Client: How does this minibinder sit against its target, an SRPBCC family protein from Paracoccus?

Target sequence: MKFSTRQDTDLPADALFAAVSDFPRMERILLRRGASLRRLDGQVEPGPGLAWQIGFDWRGKARELQLKVTSWQPPERLGFSGMSELFNIVLTATVVALSPGKSRLIFEAEVQPRGMKARLMLQTARLGKTQLDQKFALAVGDFIQKLAADAA

Starting design: MSETEKRLKRLLREFDEFFKDFDEEERKFSPDHDSSSDDGYDRLFMSILSMLIFAEEFYDLLMKMAEEEKKKKKK

In silico complex, binder last:
Amino acid sequence: MKFSTRQDTDLPADALFAAVSDFPRMERILLRRGASLRRLDGQVEPGPGLAWQIGFDWRGKARELQLKVTSWQPPERLGFSGMSELFNIVLTATVVALSPGKSRLIFEAEVQPRGMKARLMLQTARLGKTQLDQKFALAVGDFIQKLAADAA
Amino acid sequence: MSETEKRLKRLLREFDEFFKDFDEEERKFSPDHDSSSDDGYDRLFMSILSMLIFAEEFYDLLMKMAEEEKKKKKK
């Protein structure tokens, strides 16, 4: 099940890429919100192989996600793969320079089942696809808007 | 109104209520305490995580509704 959105912004492409790849900031934010976070690699430099185990509570149930950087092509492309109990997720961030001070984020997510039950769950989730598309686009748009506001 | 139309309207109402409850739970994980770009990161993370959670919880809702329909038919 695939999601995609395009968001234009008044940021240079390198600034936008730096924001979507600011892993130390992302780690601090997750920890501040009460998630557990553990690095699965010993890598210092950004790039493929960076990996995290992320744990959080949702309605009293412990949830886990393993996230890994799978591609790293600054300032244009960043890819992740994620793995949970029921699903895999593939994330791609593509940054397009539109002008020296303007850029476009193309952010894509694909949710994949890890078995027969998860496959059925995704089939039923398609009934809510329109609402999920809207939530995804709004979340990415809000992220981009707030990045631009902070840089101004 | 036919029985089929009644069931469709109930399903649509349950969808709307589910999405409202799901949005409320999402906001608890990413409360709007900071108007900076940190709040944007929070909502982005929750959007990604919620795709995975939604599929499971929505399926569980539909299975509960199917069980309730079976119990009504036994009566």

Consultant: The structures and binding effects here all come from evaluating computer-modelled interfaces, not from measurement. The binder's second helix lays Y41, L44, F45, I48, M51, L52 and F54 against hydrophobic target surfaces, while its acidic residues meet target arginines and lysines. The first helix adds contacts around target W58, L127 and K135.

Client: What happens with binder mutations D21E and S36G?

Consultant: Predicted affinity is about level. At position 21 in the first helix, the hydrogen bond to target R59 involves backbone and survives. Position 36 in the second helix only grazes target K146 and D150, before and after.

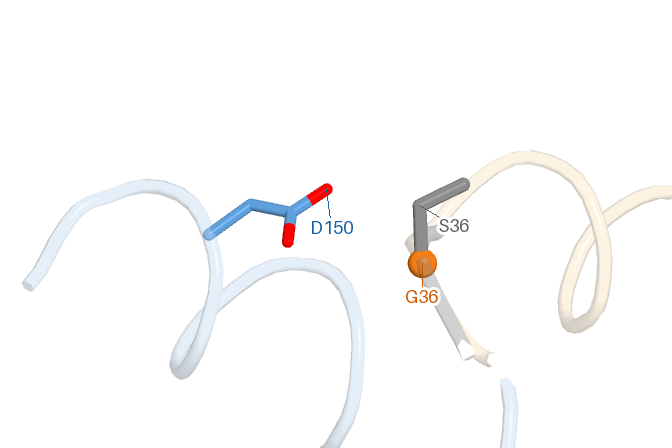
S36G near target D150, with the old side chain gray, the new one orange and target residues blue. Here and below, any dashes link polar atoms that lie close in one sampled model; some don't hold up in repeat predictions, and the text doesn't count them.

Client: And F18Y with S47T?

Consultant: Predicted binding hardly changes. Binder Y18, in the first helix, brushes target R59, where phenylalanine had no steady contact. Binder T47 rests more fully than serine against target K135 and A139, without evident benefit.

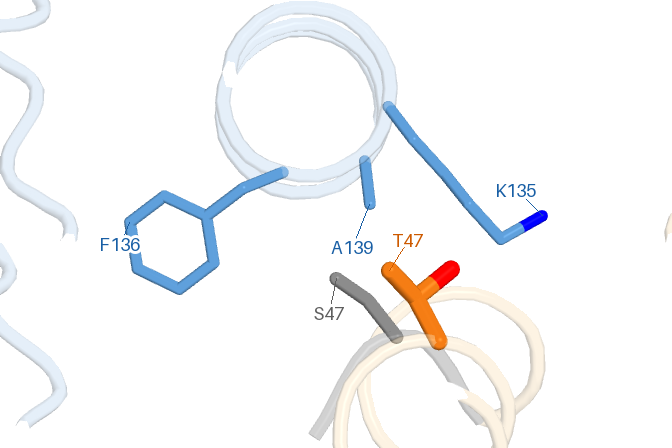
S47T with target K135, F136 and A139.

Client: What about R43K and M46F?

Consultant: The design ties in silico. Binder K43 stays against target D142 but loses arginine's salt bridge, while binder position 46 trades target W58 for L30, R33 and F56. Gains and losses may cancel.

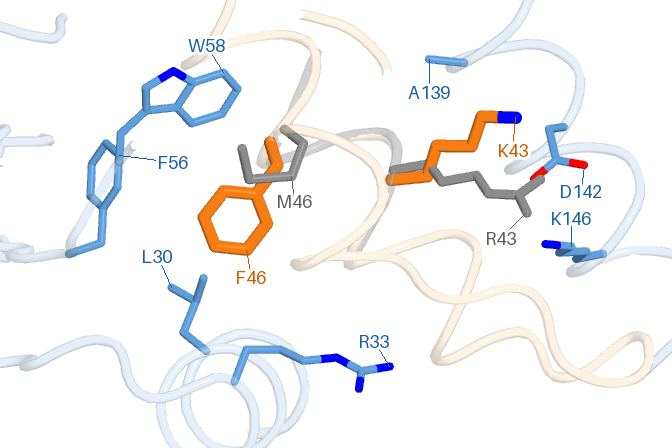
R43K and M46F with target L30, R33, F56, W58 and D142.

Client: How do F29V and E56V fare?

Consultant: Predicted affinity holds steady. Binder V29 no longer reaches target W58. Binder position 56 gives up salt bridges to target K61 and R63 but meets F87 alongside M121, so hydrophobic contact may compensate.

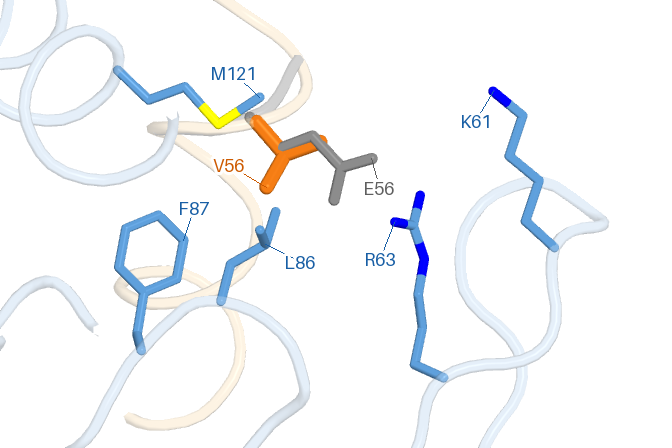
E56V with target K61, R63, L86, F87 and M121.

Client: And E25N with A55P?

Consultant: Predicted binding is much the same. Binder N25 loses glutamate's packing against target W58 and R59. Binder P55 adds target L122 and A125 to alanine's contacts, perhaps offsetting that loss and proline's usual cost in a helix.

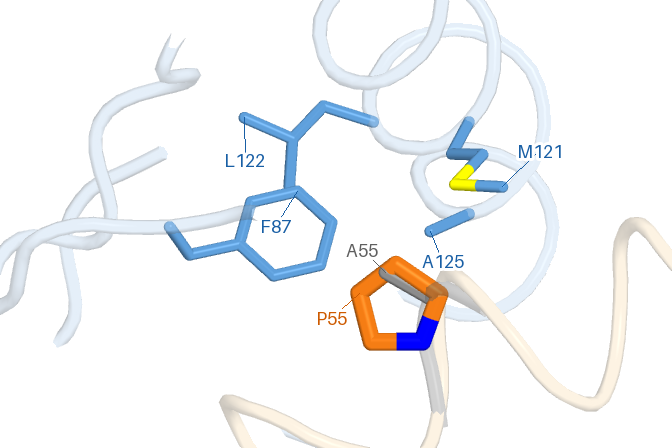
A55P with target F87, M121, L122 and A125.

Client: What do D32K and F58A do?

Consultant: This design outperforms the start in silico and becomes the parent sequence. Binder loop position 32 makes only glancing contact either way. Binder F58 lay against target T124 and L127; the small alanine sits against A125. Removing bulk may let the helices settle closer, though neither mutation is tested alone.

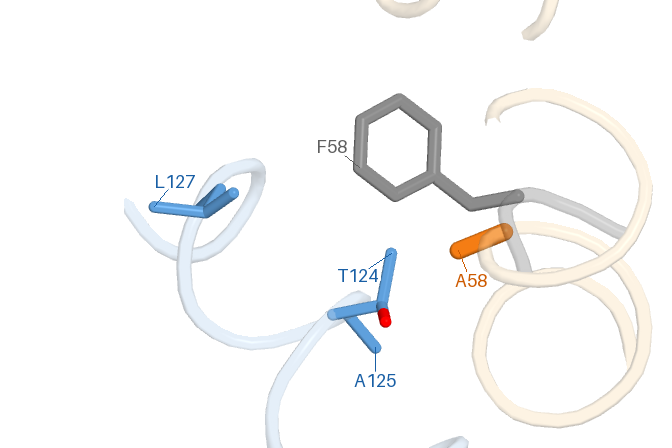
F58A with target T124, A125 and L127.

Client: What about D21P and E56Q?

Consultant: Predicted affinity falls sharply. Binder P21 loses the salt bridge aspartate now makes to target R59, and may distort the first helix. Binder Q56 replaces salt bridges to target K61 and R63 with a hydrogen bond to R63. Since valine was tolerated there earlier, proline may be the larger problem.

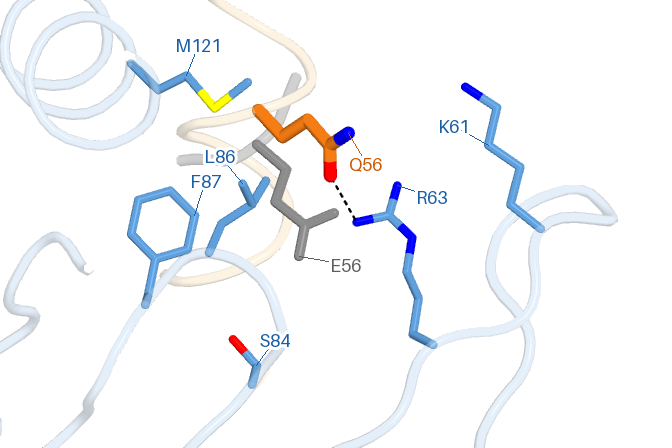
E56Q with target K61, R63, L86 and M121.

Client: And F18Y with L49V?

Consultant: Predicted affinity rises, and both mutations join the parent sequence. Binder Y18 again just skims target R59, and V49 keeps leucine's contact with target F56. Binder F45 now reaches target F56, I48 reaches F136, and E25 pairs with R59. The smaller valine may let its neighbours fit better, but its contribution is not isolated.

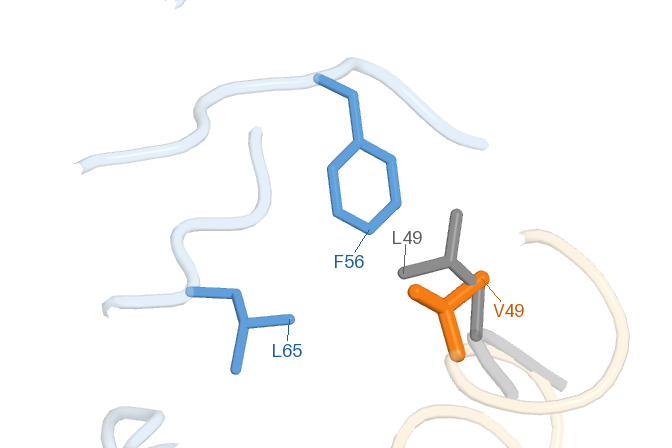
L49V with target F56 and L65.

Client: How about S36G and Y41F?

Consultant: Predicted binding is far weaker than for the parent sequence. Binder S36 now hydrogen-bonds to target D150, which glycine forfeits. Without its hydroxyl, binder position 41 loses the hydrogen bond to target A19's backbone, along with packing against A19 and L147. Either loss could matter.

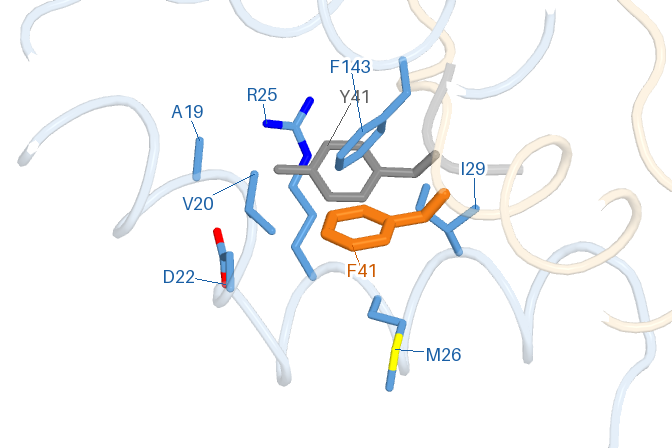
Y41F with target A19, R25, M26, I29 and F143.

Client: What happens with D34R and D38S?

Consultant: The design underperforms heavily in silico. Binder loop residue D34 paired with target R32, and D38 with target R25. Both salt bridges go, and although binder D39 picks up R25, it also approaches target D150. This basic patch seems to favor the original acids.

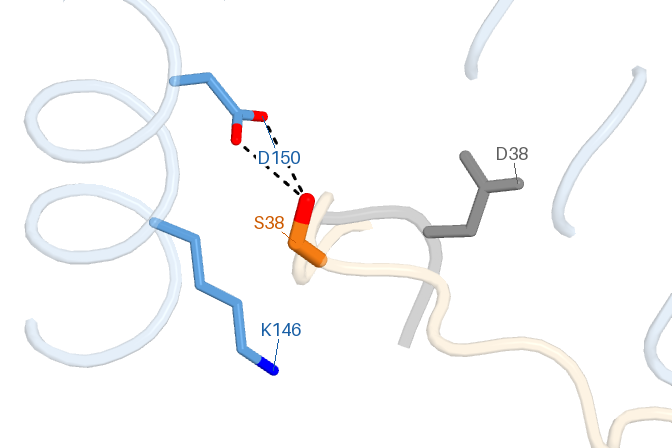
D38S with target K146 and D150, the old binder overlaid on the new pose.

Client: And F19S with Y41F?

Consultant: Predicted affinity decreases steeply. Binder S19 cannot replace phenylalanine's packing against target Q131 and L132, and F41 again lacks the bond to target A19. Two large losses sharing Y41F implicate the hydroxyl, without proving it responsible.

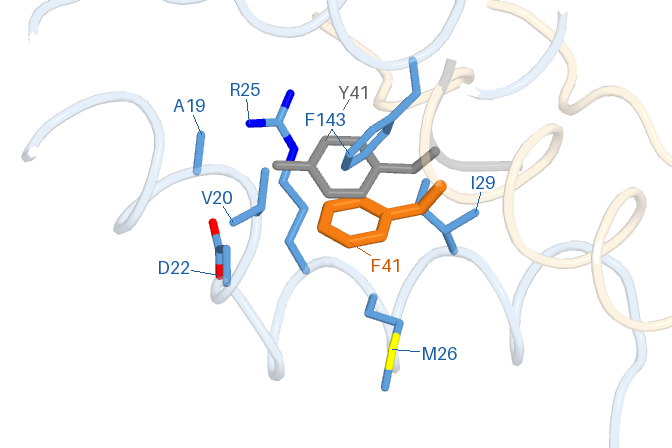
Y41F with target A19, R25, M26 and F143.

Client: What about E26R and D39L?

Consultant: Predicted binding is much weaker. Binder E26 paired with target K135, and D39 with target K146. Reversing one charge and removing the other breaks both salt bridges, and R26's backbone hydrogen bond to target R33 apparently cannot compensate.

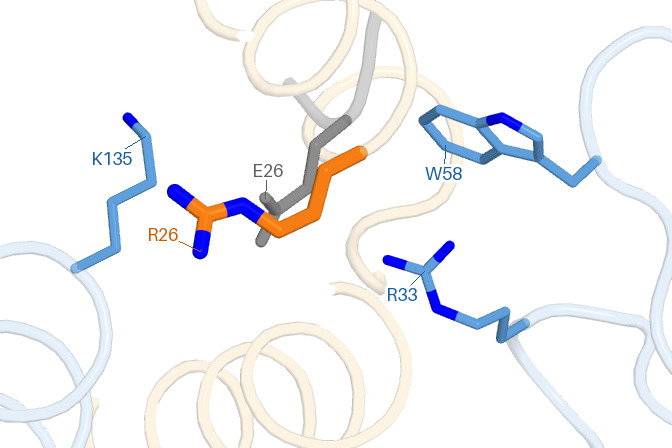
E26R with target R33, W58 and K135.

Client: How do S36G and F54Y fare?

Consultant: Predicted affinity drops a long way. Binder G36 again loses the bond to target D150. Binder Y54 keeps phenylalanine's contacts with target A125, G128 and L132, so these reveal no fault, though a hydroxyl may suit that nonpolar spot poorly.

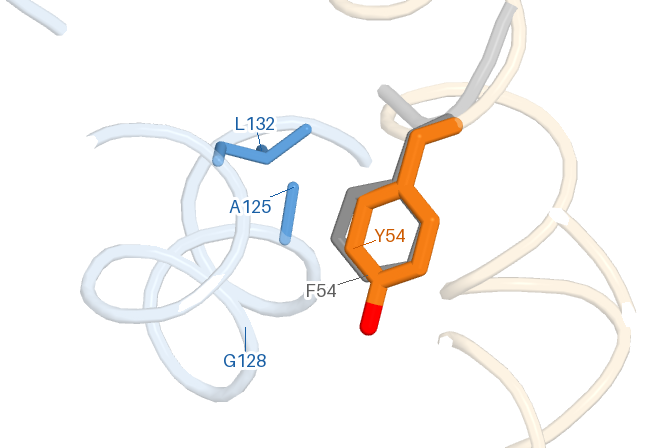
F54Y with target A125, G128 and L132.

Client: And F45M with F54L?

Consultant: The design greatly underperforms the parent sequence in silico. Binder M45 shifts from target I54 and F56 toward M26 and I29. Binder L54 retains target L132 but loses A125 and G128. The aromatic rings probably cover these surfaces better.

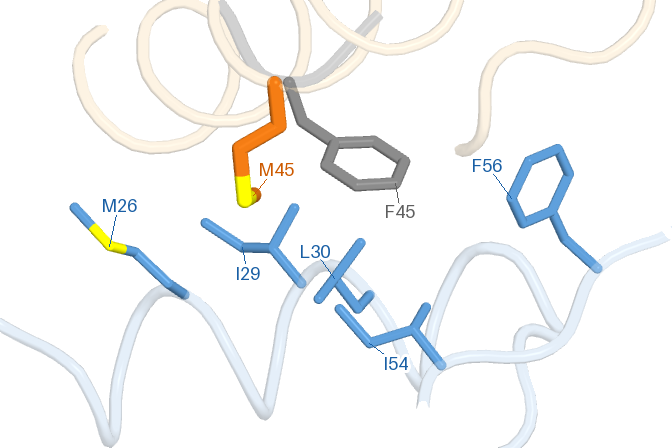
F45M with target M26, I29, L30, I54 and F56.

Client: What do E56I and A58R do?

Consultant: Predicted affinity falls substantially. Binder I56 exchanges its salt bridges for contact with target F87 and M121. Binder R58 loses alanine's close fit against target T124 and A125. With valine tolerated at 56 earlier, excess bulk at 58 is a plausible contributor.

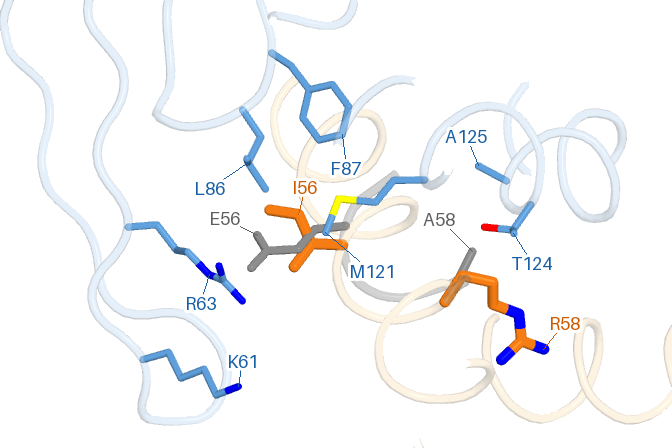
E56I and A58R with target K61, R63, F87, M121, T124 and A125.

Client: How about K32E and F54M?

Consultant: Predicted binding weakens greatly. Binder position 32 remains marginal beside target R32, whereas M54 leaves target A125 and G128, touching L132 and K135. That points toward the lost ring, whose flat face can lie over such small residues, though the charge reversal may contribute.

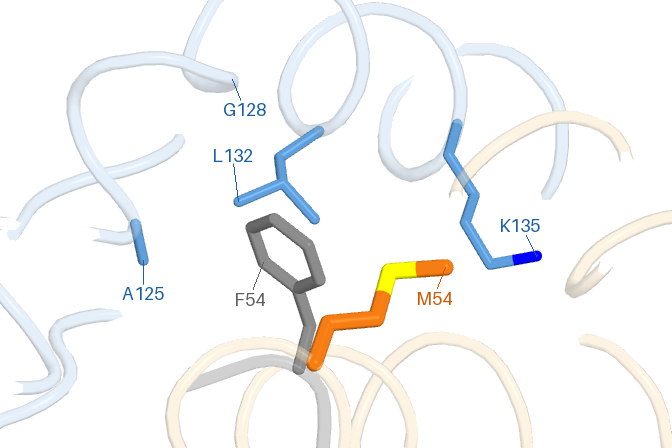
F54M with target A125, G128, L132 and K135.

Client: And F15L with R43F?

Consultant: Predicted affinity decreases. Binder L15 still meets target L127 and G128. Binder F43 removes a positive charge near target R33 and contacts L138, A139 and D142. Neither change explains the decline directly, but salt bridges from binder E25 and D39 disappear.

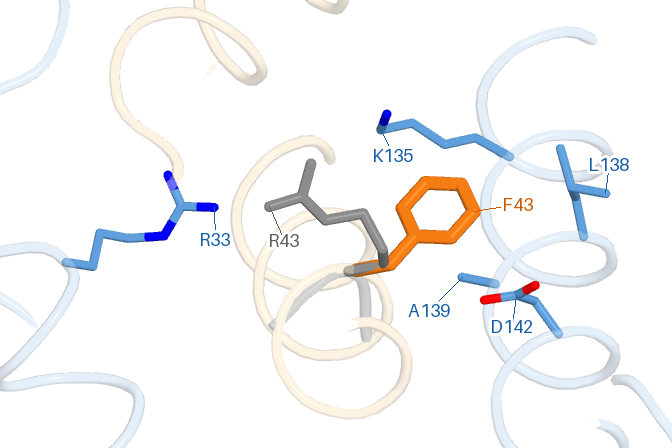
R43F with target R33, L138, A139 and D142.

Client: What about F15N and S37E?

Consultant: It underperforms in silico. Polar N15 loses the binder's phenylalanine contacts with target L127 and G128. Binder E37 gains a salt bridge to target R32 but abandons serine's hydrogen bonds to K146 and D150, apparently too little return for the combined losses.

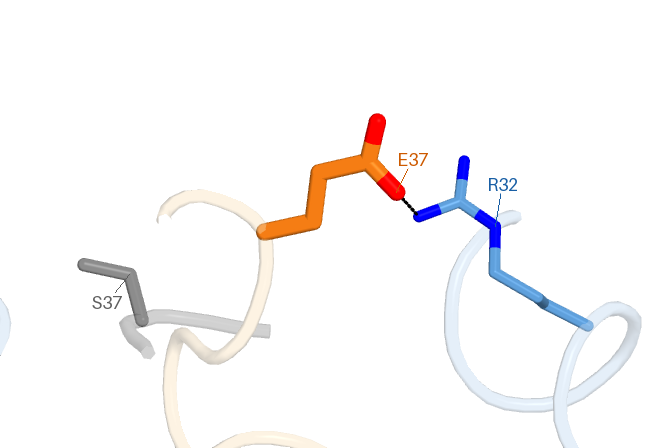
S37E with target R32, the old binder overlaid on the new pose.

Client: And F19E with E56I?

Consultant: Predicted binding is far weaker. Binder E19 pairs with target K135 instead of covering Q131 and L132, and other first-helix contacts rearrange. Binder I56 again loses its salt bridges. As with serine, a polar residue at 19 seems a poor substitute, though the two effects are inseparable.

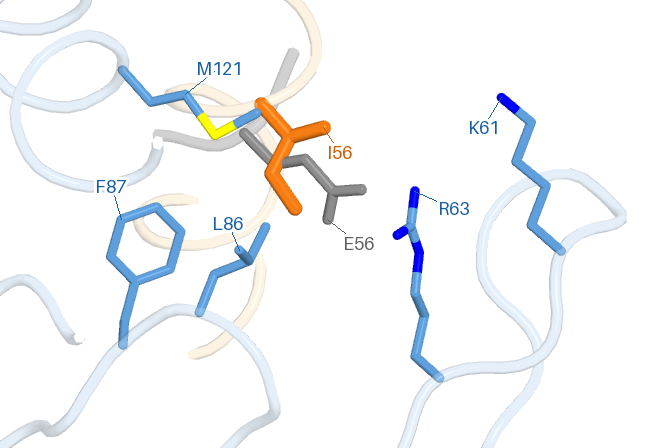
E56I with target K61, R63, L86, F87 and M121.

Client: Which design is best overall?

Consultant: The one carrying F18Y, D32K, L49V and F58A. Its predicted binding is far stronger than the start's, with a confidently modelled interface.

Final design: MSETEKRLKRLLREFDEYFKDFDEEERKFSPKHDSSSDDGYDRLFMSIVSMLIFAEEAYDLLMKMAEEEKKKKKK

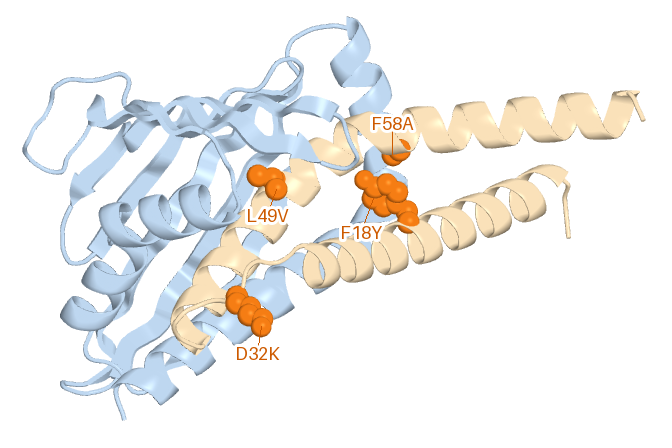
The final complex, target pale blue and binder pale orange, with side chains that differ from the start as orange spheres.

Client: So what does this target want from a binder?

Consultant: The predictions favor a hydrophobic helix face, with binder L44, I48, M51 and L52 against the target's nonpolar strand residues. They favor phenylalanine at binder positions 19, 45 and 54, and probably 15, plus tyrosine at 41 to bond with target A19's backbone. Smaller side chains appear to suit binder positions 49 and 58.

Around that core, they favor acids at binder positions 26, 34, 38 and 39, facing target K135, R32, R25 and K146, and serines at 36 and 37 beside target D150. Glutamate at binder 56 is the safer choice, although valine was tolerated in the starting design.

They disfavor replacing those aromatics, stripping or reversing those charges, proline at 21 and bulk at 58. Because every mutation came paired with another, each single-position preference remains an inference.